Student: The target is an NADPH-dependent FMN reductase-like domain-containing protein from Lactobacillaceae: MIAQWFYENLPTDELEFELIDLATFDLPFLDEKALPQTMQYEHEKTKLWSQTIQSLDGFIFIVPQYNWGYPAVLKNALDYLYQEWANKPACLVTFGGHGGTQAQIALRLVMQGLKMPTLAVAPQITLAPSASTEETLAILETYRPLLPAITADFNRLL

The starting design is an 89-residue minibinder: DDDDDDDDDERRRRRRKKEEEGEKFRIALVVIPLSELERRFFALFQKMRRLKKFDPKAAADFYNSIKDPENKAMFLYFVKRFLERLAKQ

In silico complex, binder last:
Amino acid sequence: MIAQWFYENLPTDELEFELIDLATFDLPFLDEKALPQTMQYEHEKTKLWSQTIQSLDGFIFIVPQYNWGYPAVLKNALDYLYQEWANKPACLVTFGGHGGTQAQIALRLVMQGLKMPTLAVAPQITLAPSASTEETLAILETYRPLLPAITADFNRLL
Amino acid sequence: DDDDDDDDDERRRRRRKKEEEGEKFRIALVVIPLSELERRFFALFQKMRRLKKFDPKAAADFYNSIKDPENKAMFLYFVKRFLERLAKQ
């Protein structure tokens, strides 16, 4: 729901948005022998992932907070590559019972290591686990005024 | 700071090239593995956005496949939003 809401409501006048579901790439736990800095990838799934990231100019990471972090599947996908991430701005959208504040901190540290500038607009969405569709959409509507600011931040960093 | 200066020059070159070729910067919404329903939502709307065209048959078929009334309401919200954006083009 959250990702779909951003996908359908972000302004597209200057930017083109697409969805990446990490399950589509079916990346196993990192199994490349060479360091990602070398770009010496053995597996076709890694090469496809590399080509996909190379084709993109920026990212919106939409993640739940789990155990003061973000889910392991995202860390694994980030760890597969290195040079492909550099200098590409990232918007960090976290959600959880307390807005995913710790997930924001953890992910910002990784973004710094990958040389990815982070947007100043970084929504921390407070959602109860039991929130209904109506409640979730109502909460998301309170973030609608930030959507032009997200676009402006991307345009400034791109 | 040196990295920032080099990055600014590269950004300006990339932006100029995109404008000359009439291309938009491409931003990926990266999501954690979705439910099957959410994955099907994204697939439908991504296809319609790429084609810049609403597909009434696909939307009706998808709507009728949803069992949960809350998920039906969510789907109709996004259909309405998509049609509103399409009308502004």

How does it sit on the target?

Tutor: All structures and binding effects here are computed rather than measured, and may be mistaken. The binder's strand, Arg26 to Val31, lies between two target strands, pairing its backbone with target Glu16 to Leu22 on one side and Asp57 to Ile62 on the other. The binder's second and fourth helices gather around the target's N-terminal helix, while its first helix reaches the target's C-terminus.

Student: What happens when Val31 goes to Phe in the binder's strand?

Tutor: This mutant ranks higher than the start. Valine rests against target Ala3, Leu19 and Asp21. Phenylalanine keeps those neighbors and the backbone pairing, and also lies against target Ile20. The ring probably fills the space more completely, although contacts in the adjoining binder loop shift too. This becomes the parent sequence.

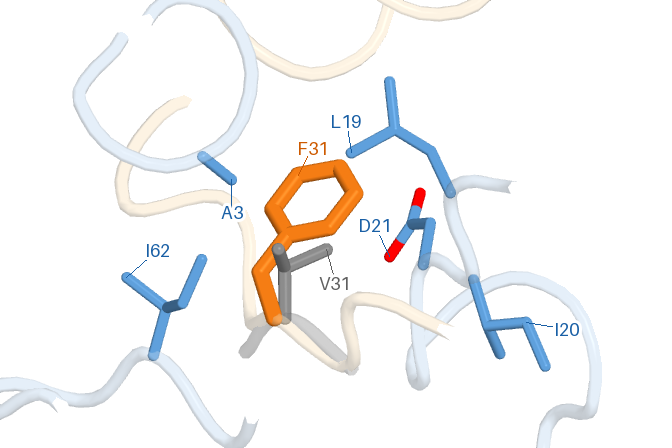
Binder Val31 to Phe, with the old side chain in gray, the new one in orange, and target Ala3, Leu19, Ile20, Asp21 and Ile62 in blue. Dashes in these pictures mark polar contacts in a single prediction; the text follows the consensus of the predictions, so the two can differ.

Student: And Asp7 to Pro, in the binder's first helix?

Tutor: The ranking hardly moves. Aspartate only grazes target Asn87, and proline has no lasting contact with the target. Proline can disrupt a helix, but there seems to be little interface here to disturb. The parent sequence keeps Asp7.

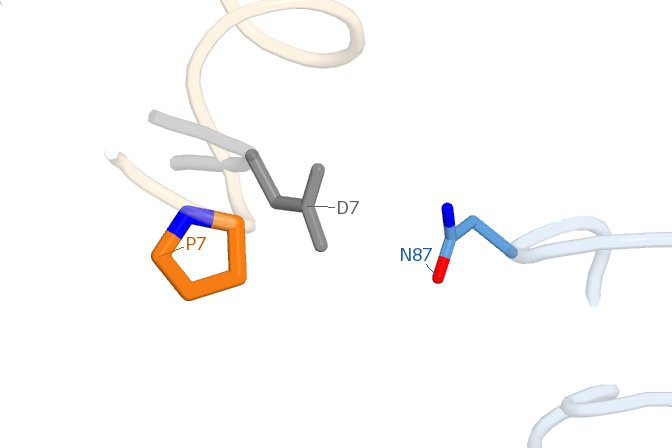
Binder Asp7 to Pro, shown with target Asn87.

Student: What about Arg11 to Leu, a turn further along?

Tutor: It is predicted to bind about as well as the parent sequence. Arginine leans on target Leu158, whereas leucine just brushes target Asn87. Binder Arg15 also loses its hydrogen bond to the backbone of target Asn155. These contacts appear dispensable, and the substitution is not kept.

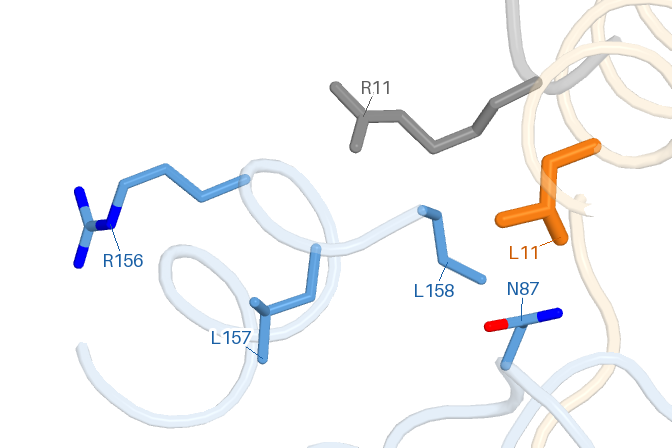
Binder Arg11 to Leu, with target Asn87, Arg156, Leu157 and Leu158.

Student: How does Phe78 to Asp fare, in the binder's fourth helix?

Tutor: The calculation disfavors it. The ring lies across target Met1, Gln4, Trp5 and Glu8. Aspartate stays against only Gln4 and brings a negative charge close to Glu8. The hydrogen bond from binder Tyr77 to target Trp5 disappears, as does the salt bridge from binder Arg49 to target Glu8. Lost packing and charge repulsion probably both contribute, and Phe78 stays.

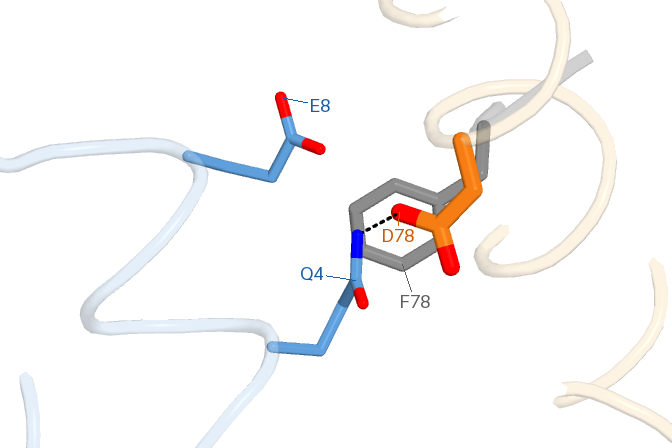
Binder Phe78 to Asp, with the old binder laid onto the new pose beside target Gln4 and Glu8.

Student: What does Lys24 to Ile do, in the loop before the binder's strand?

Tutor: It ranks level with the parent sequence, which stays as it is. Isoleucine gives up lysine's hydrogen bond to the backbone of target Thr12 but still lies along target Glu14, Leu15 and Glu16. That bond seems to add little, perhaps because water can replace it.

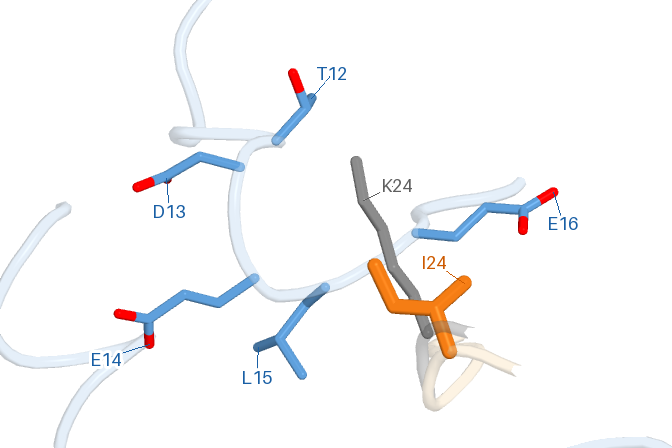
Binder Lys24 to Ile, with target residues Thr12 through Glu16.

Student: Suppose binder Phe31 goes to Leu?

Tutor: That mutant is predicted to bind worse. Leucine preserves the backbone pairing and still meets target Ala3, Leu19 and Ile20, but no longer reaches Asp21. Elsewhere, binder Leu34 leaves target Phe95, and binder Glu38 loses its hydrogen bond to target Met1. Hydrophobicity alone apparently cannot replace the broad, flat ring, so Phe31 remains.

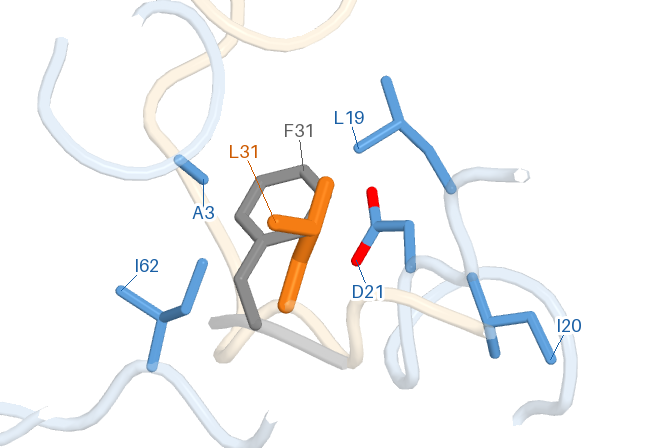
Binder Phe31 to Leu, among target Ala3, Leu19, Ile20, Asp21 and Ile62.

Student: And Leu34 to Glu, in the loop after the binder's strand?

Tutor: This substitution is favored by the calculation. Both side chains sit against target Phe95, and the only new contact is a hydrogen bond elsewhere, from binder Arg26 to target Ser55. A charged tip might suit a partly exposed loop, but the contacts do not really explain the gain. Glu34 joins Phe31 in the parent sequence.

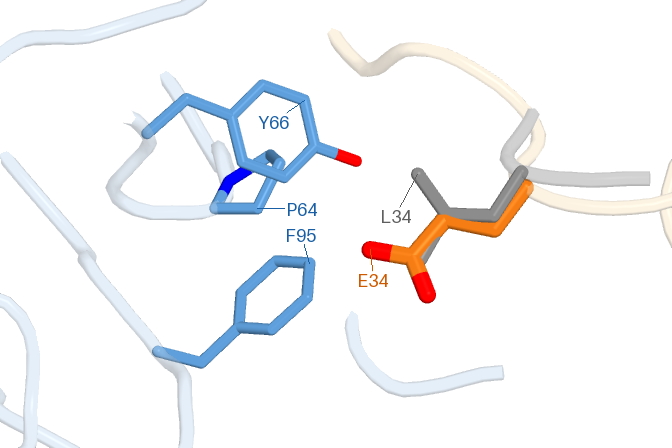
Binder Leu34 to Glu, with target Pro64, Tyr66 and Phe95.

Student: What comes of Lys18 to His, in the binder's first helix?

Tutor: The calculation has no clear preference. Lysine forms a salt bridge with target Asp57, which the shorter, mostly neutral histidine scarcely reaches. The bond from binder Arg26 to the side chain of target Ser55 also goes. Neither seems essential, and Lys18 is retained.

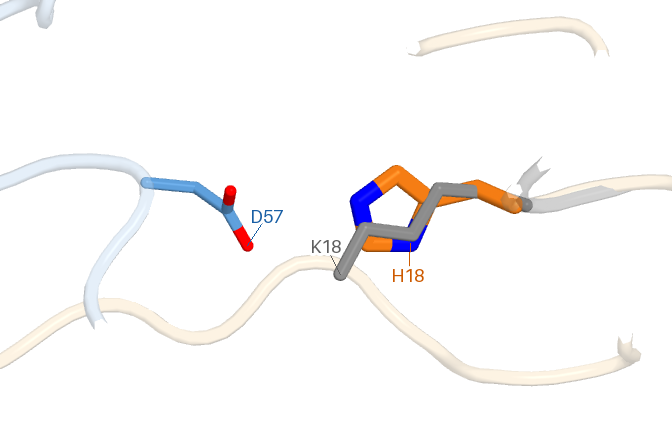
Binder Lys18 to His, shown with target Asp57.

Student: How does binder Lys24 to Ile behave now that Glu34 is present?

Tutor: Again it ranks about the same. This time isoleucine touches only target Leu15, giving up lysine's contacts with target Thr12, Glu14 and Glu16. That reinforces the impression that this side chain contributes little. The parent sequence is unchanged.

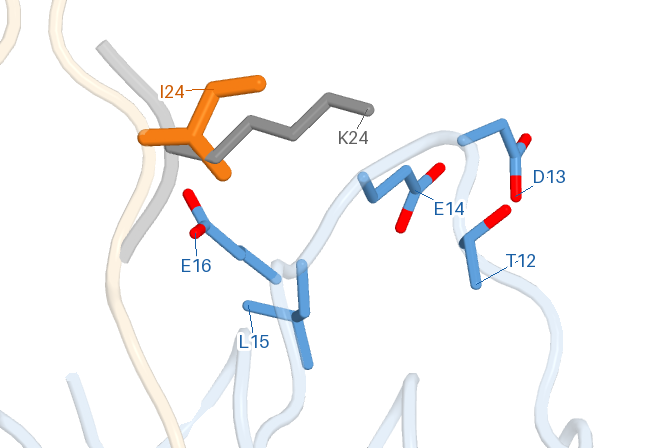
Binder Lys24 to Ile, alongside target Thr12, Asp13, Glu14, Leu15 and Glu16.

Student: What about binder Phe31 to Asn?

Tutor: It ranks lower. The backbone pairing survives, but asparagine nestles only against target Ala3, losing the ring's packing with Leu19, Ile20 and Asp21. Nearby, binder Leu29 and Ile32 lose touch with target Leu19 and Leu22, respectively. A small polar amide probably leaves this site underfilled, despite new contacts elsewhere. Phe31 is carried forward.

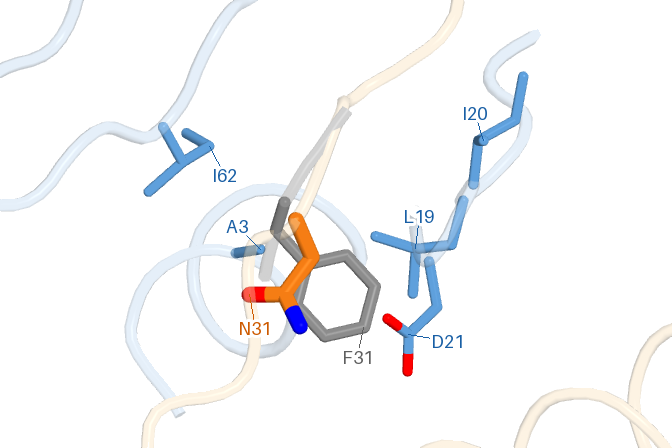
Binder Phe31 to Asn, with target Ala3, Leu19, Ile20, Asp21 and Ile62.

Student: And Arg26 to Lys, at the start of the binder's strand?

Tutor: Predicted binding is essentially unchanged. Lysine drops the salt bridge to target Glu18 and the contacts with target Ser55 and Leu56. It still touches target Glu16 and keeps the backbone hydrogen bonds to target Asp57 and Gly58, suggesting that the backbone matters most here. The parent sequence keeps Arg26.

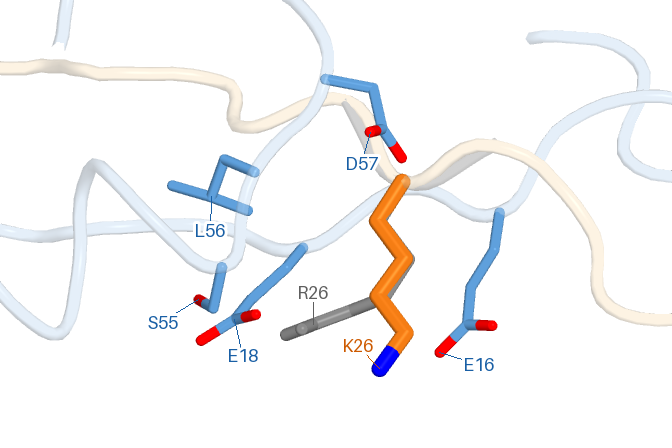
Binder Arg26 to Lys, with target Glu16, Glu18, Ser55, Leu56 and Asp57.

Student: Arg49 to Glu reverses a charge in the binder's second helix. What follows?

Tutor: The mutant is neither favored nor disfavored. The salt bridge to target Glu8 is lost, and binder Arg81 and Arg85 also lose contacts with that residue. However, glutamate rests on target Tyr7 as arginine does, and binder Gln46 now meets target Leu19, which may compensate. Arg49 stays.

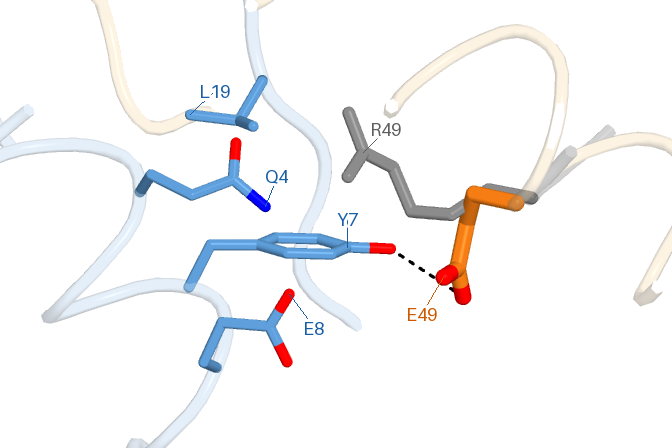
Binder Arg49 to Glu, with target Gln4, Tyr7, Glu8 and Leu19.

Student: What does Glu38 to Tyr do, in the same helix?

Tutor: It is predicted to bind far worse. Glutamate hydrogen-bonds to the backbone of target Met1, while tyrosine makes only glancing contact there. Binder Glu70 also loses hydrogen bonds to target Thr133. A carboxylate plausibly suits the amino end of the target chain, where a bulky, neutral ring may unsettle the surrounding interface. Glu38 is kept.

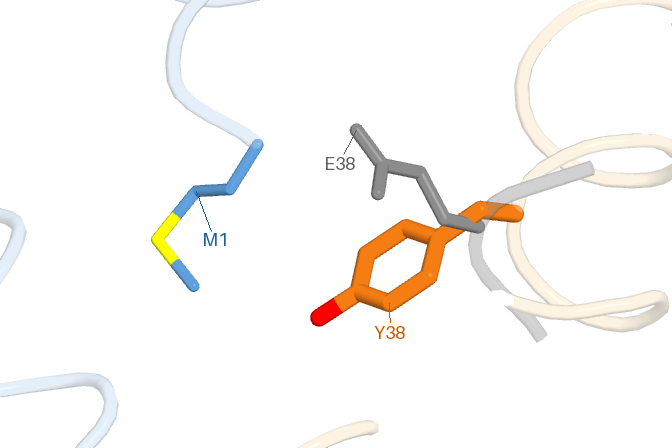
Binder Glu38 to Tyr, shown with target Met1.

Student: How about Arg15 to Met, in the binder's first helix?

Tutor: The two sequences rank about equally. In the parent sequence, arginine only skims target Asn155 and Leu158, and methionine just skims Leu158. Little is lost or gained, and the substitution is not adopted.

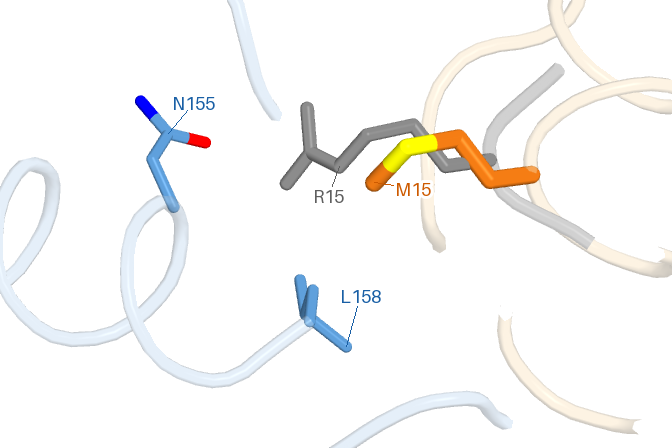
Binder Arg15 to Met, with target Asn155 and Leu158.

Student: And Ala73 to Leu, in the binder's fourth helix?

Tutor: The calculation favors this mutant. Both residues touch target Thr133, and no new partner appears, while binder Arg26 loses its bond to the side chain of target Ser55. The larger leucine may cover the threonine more fully, though the contacts alone do not establish why it helps. Leu73 enters the parent sequence.

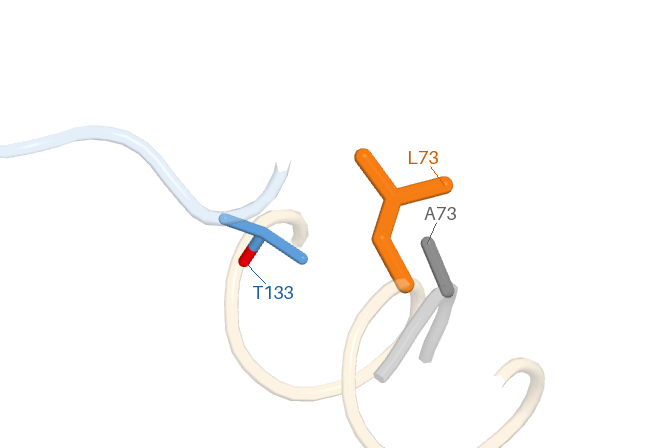
Binder Ala73 to Leu, shown with target Thr133.

Student: Which design comes out best overall?

Tutor: The one combining Val31 to Phe, Leu34 to Glu and Ala73 to Leu: DDDDDDDDDERRRRRRKKEEEGEKFRIALVFIPESELERRFFALFQKMRRLKKFDPKAAADFYNSIKDPENKLMFLYFVKRFLERLAKQ

It ranks far higher than the start, and its interface is predicted with confidence. In this model, binder Glu34 also hydrogen-bonds to target Tyr66, which a leucine side chain cannot do. That offers a possible reason for the preference at that position.

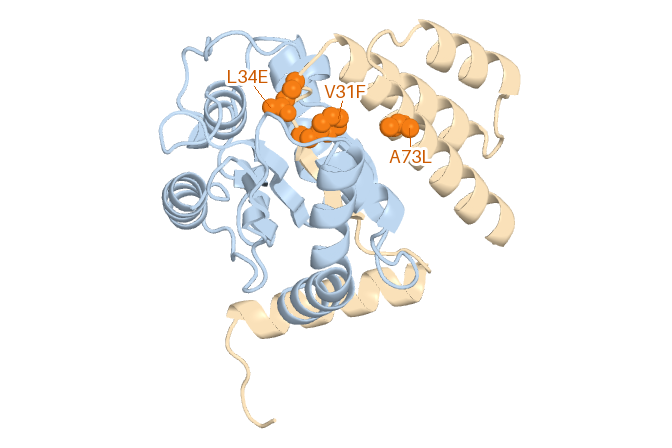
The whole final complex, with the target in pale blue, the binder in pale orange, and the side chains that differ from the start as orange spheres.

Student: So what does this target want from a binder?

Tutor: The predictions favor a strand paired with the target along both edges, with hydrophobic side chains at binder positions 27 to 31. Of those, only position 31 is varied, and phenylalanine outranks valine, leucine and asparagine there. Around the strand, they favor binder Glu34 near target Tyr66 and Phe95, binder Glu38 at target Met1, binder Leu73 against target Thr133, and the ring of binder Phe78 on the target's N-terminal helix.

The substitutions at binder positions 7, 11, 15, 18, 24, 26 and 49 make little difference, even when a salt bridge disappears. What the predictions advise against is a smaller or polar side chain at binder position 31, an acid replacing the ring at 78 beside target Glu8, and above all a bulky tyrosine replacing the glutamate at 38.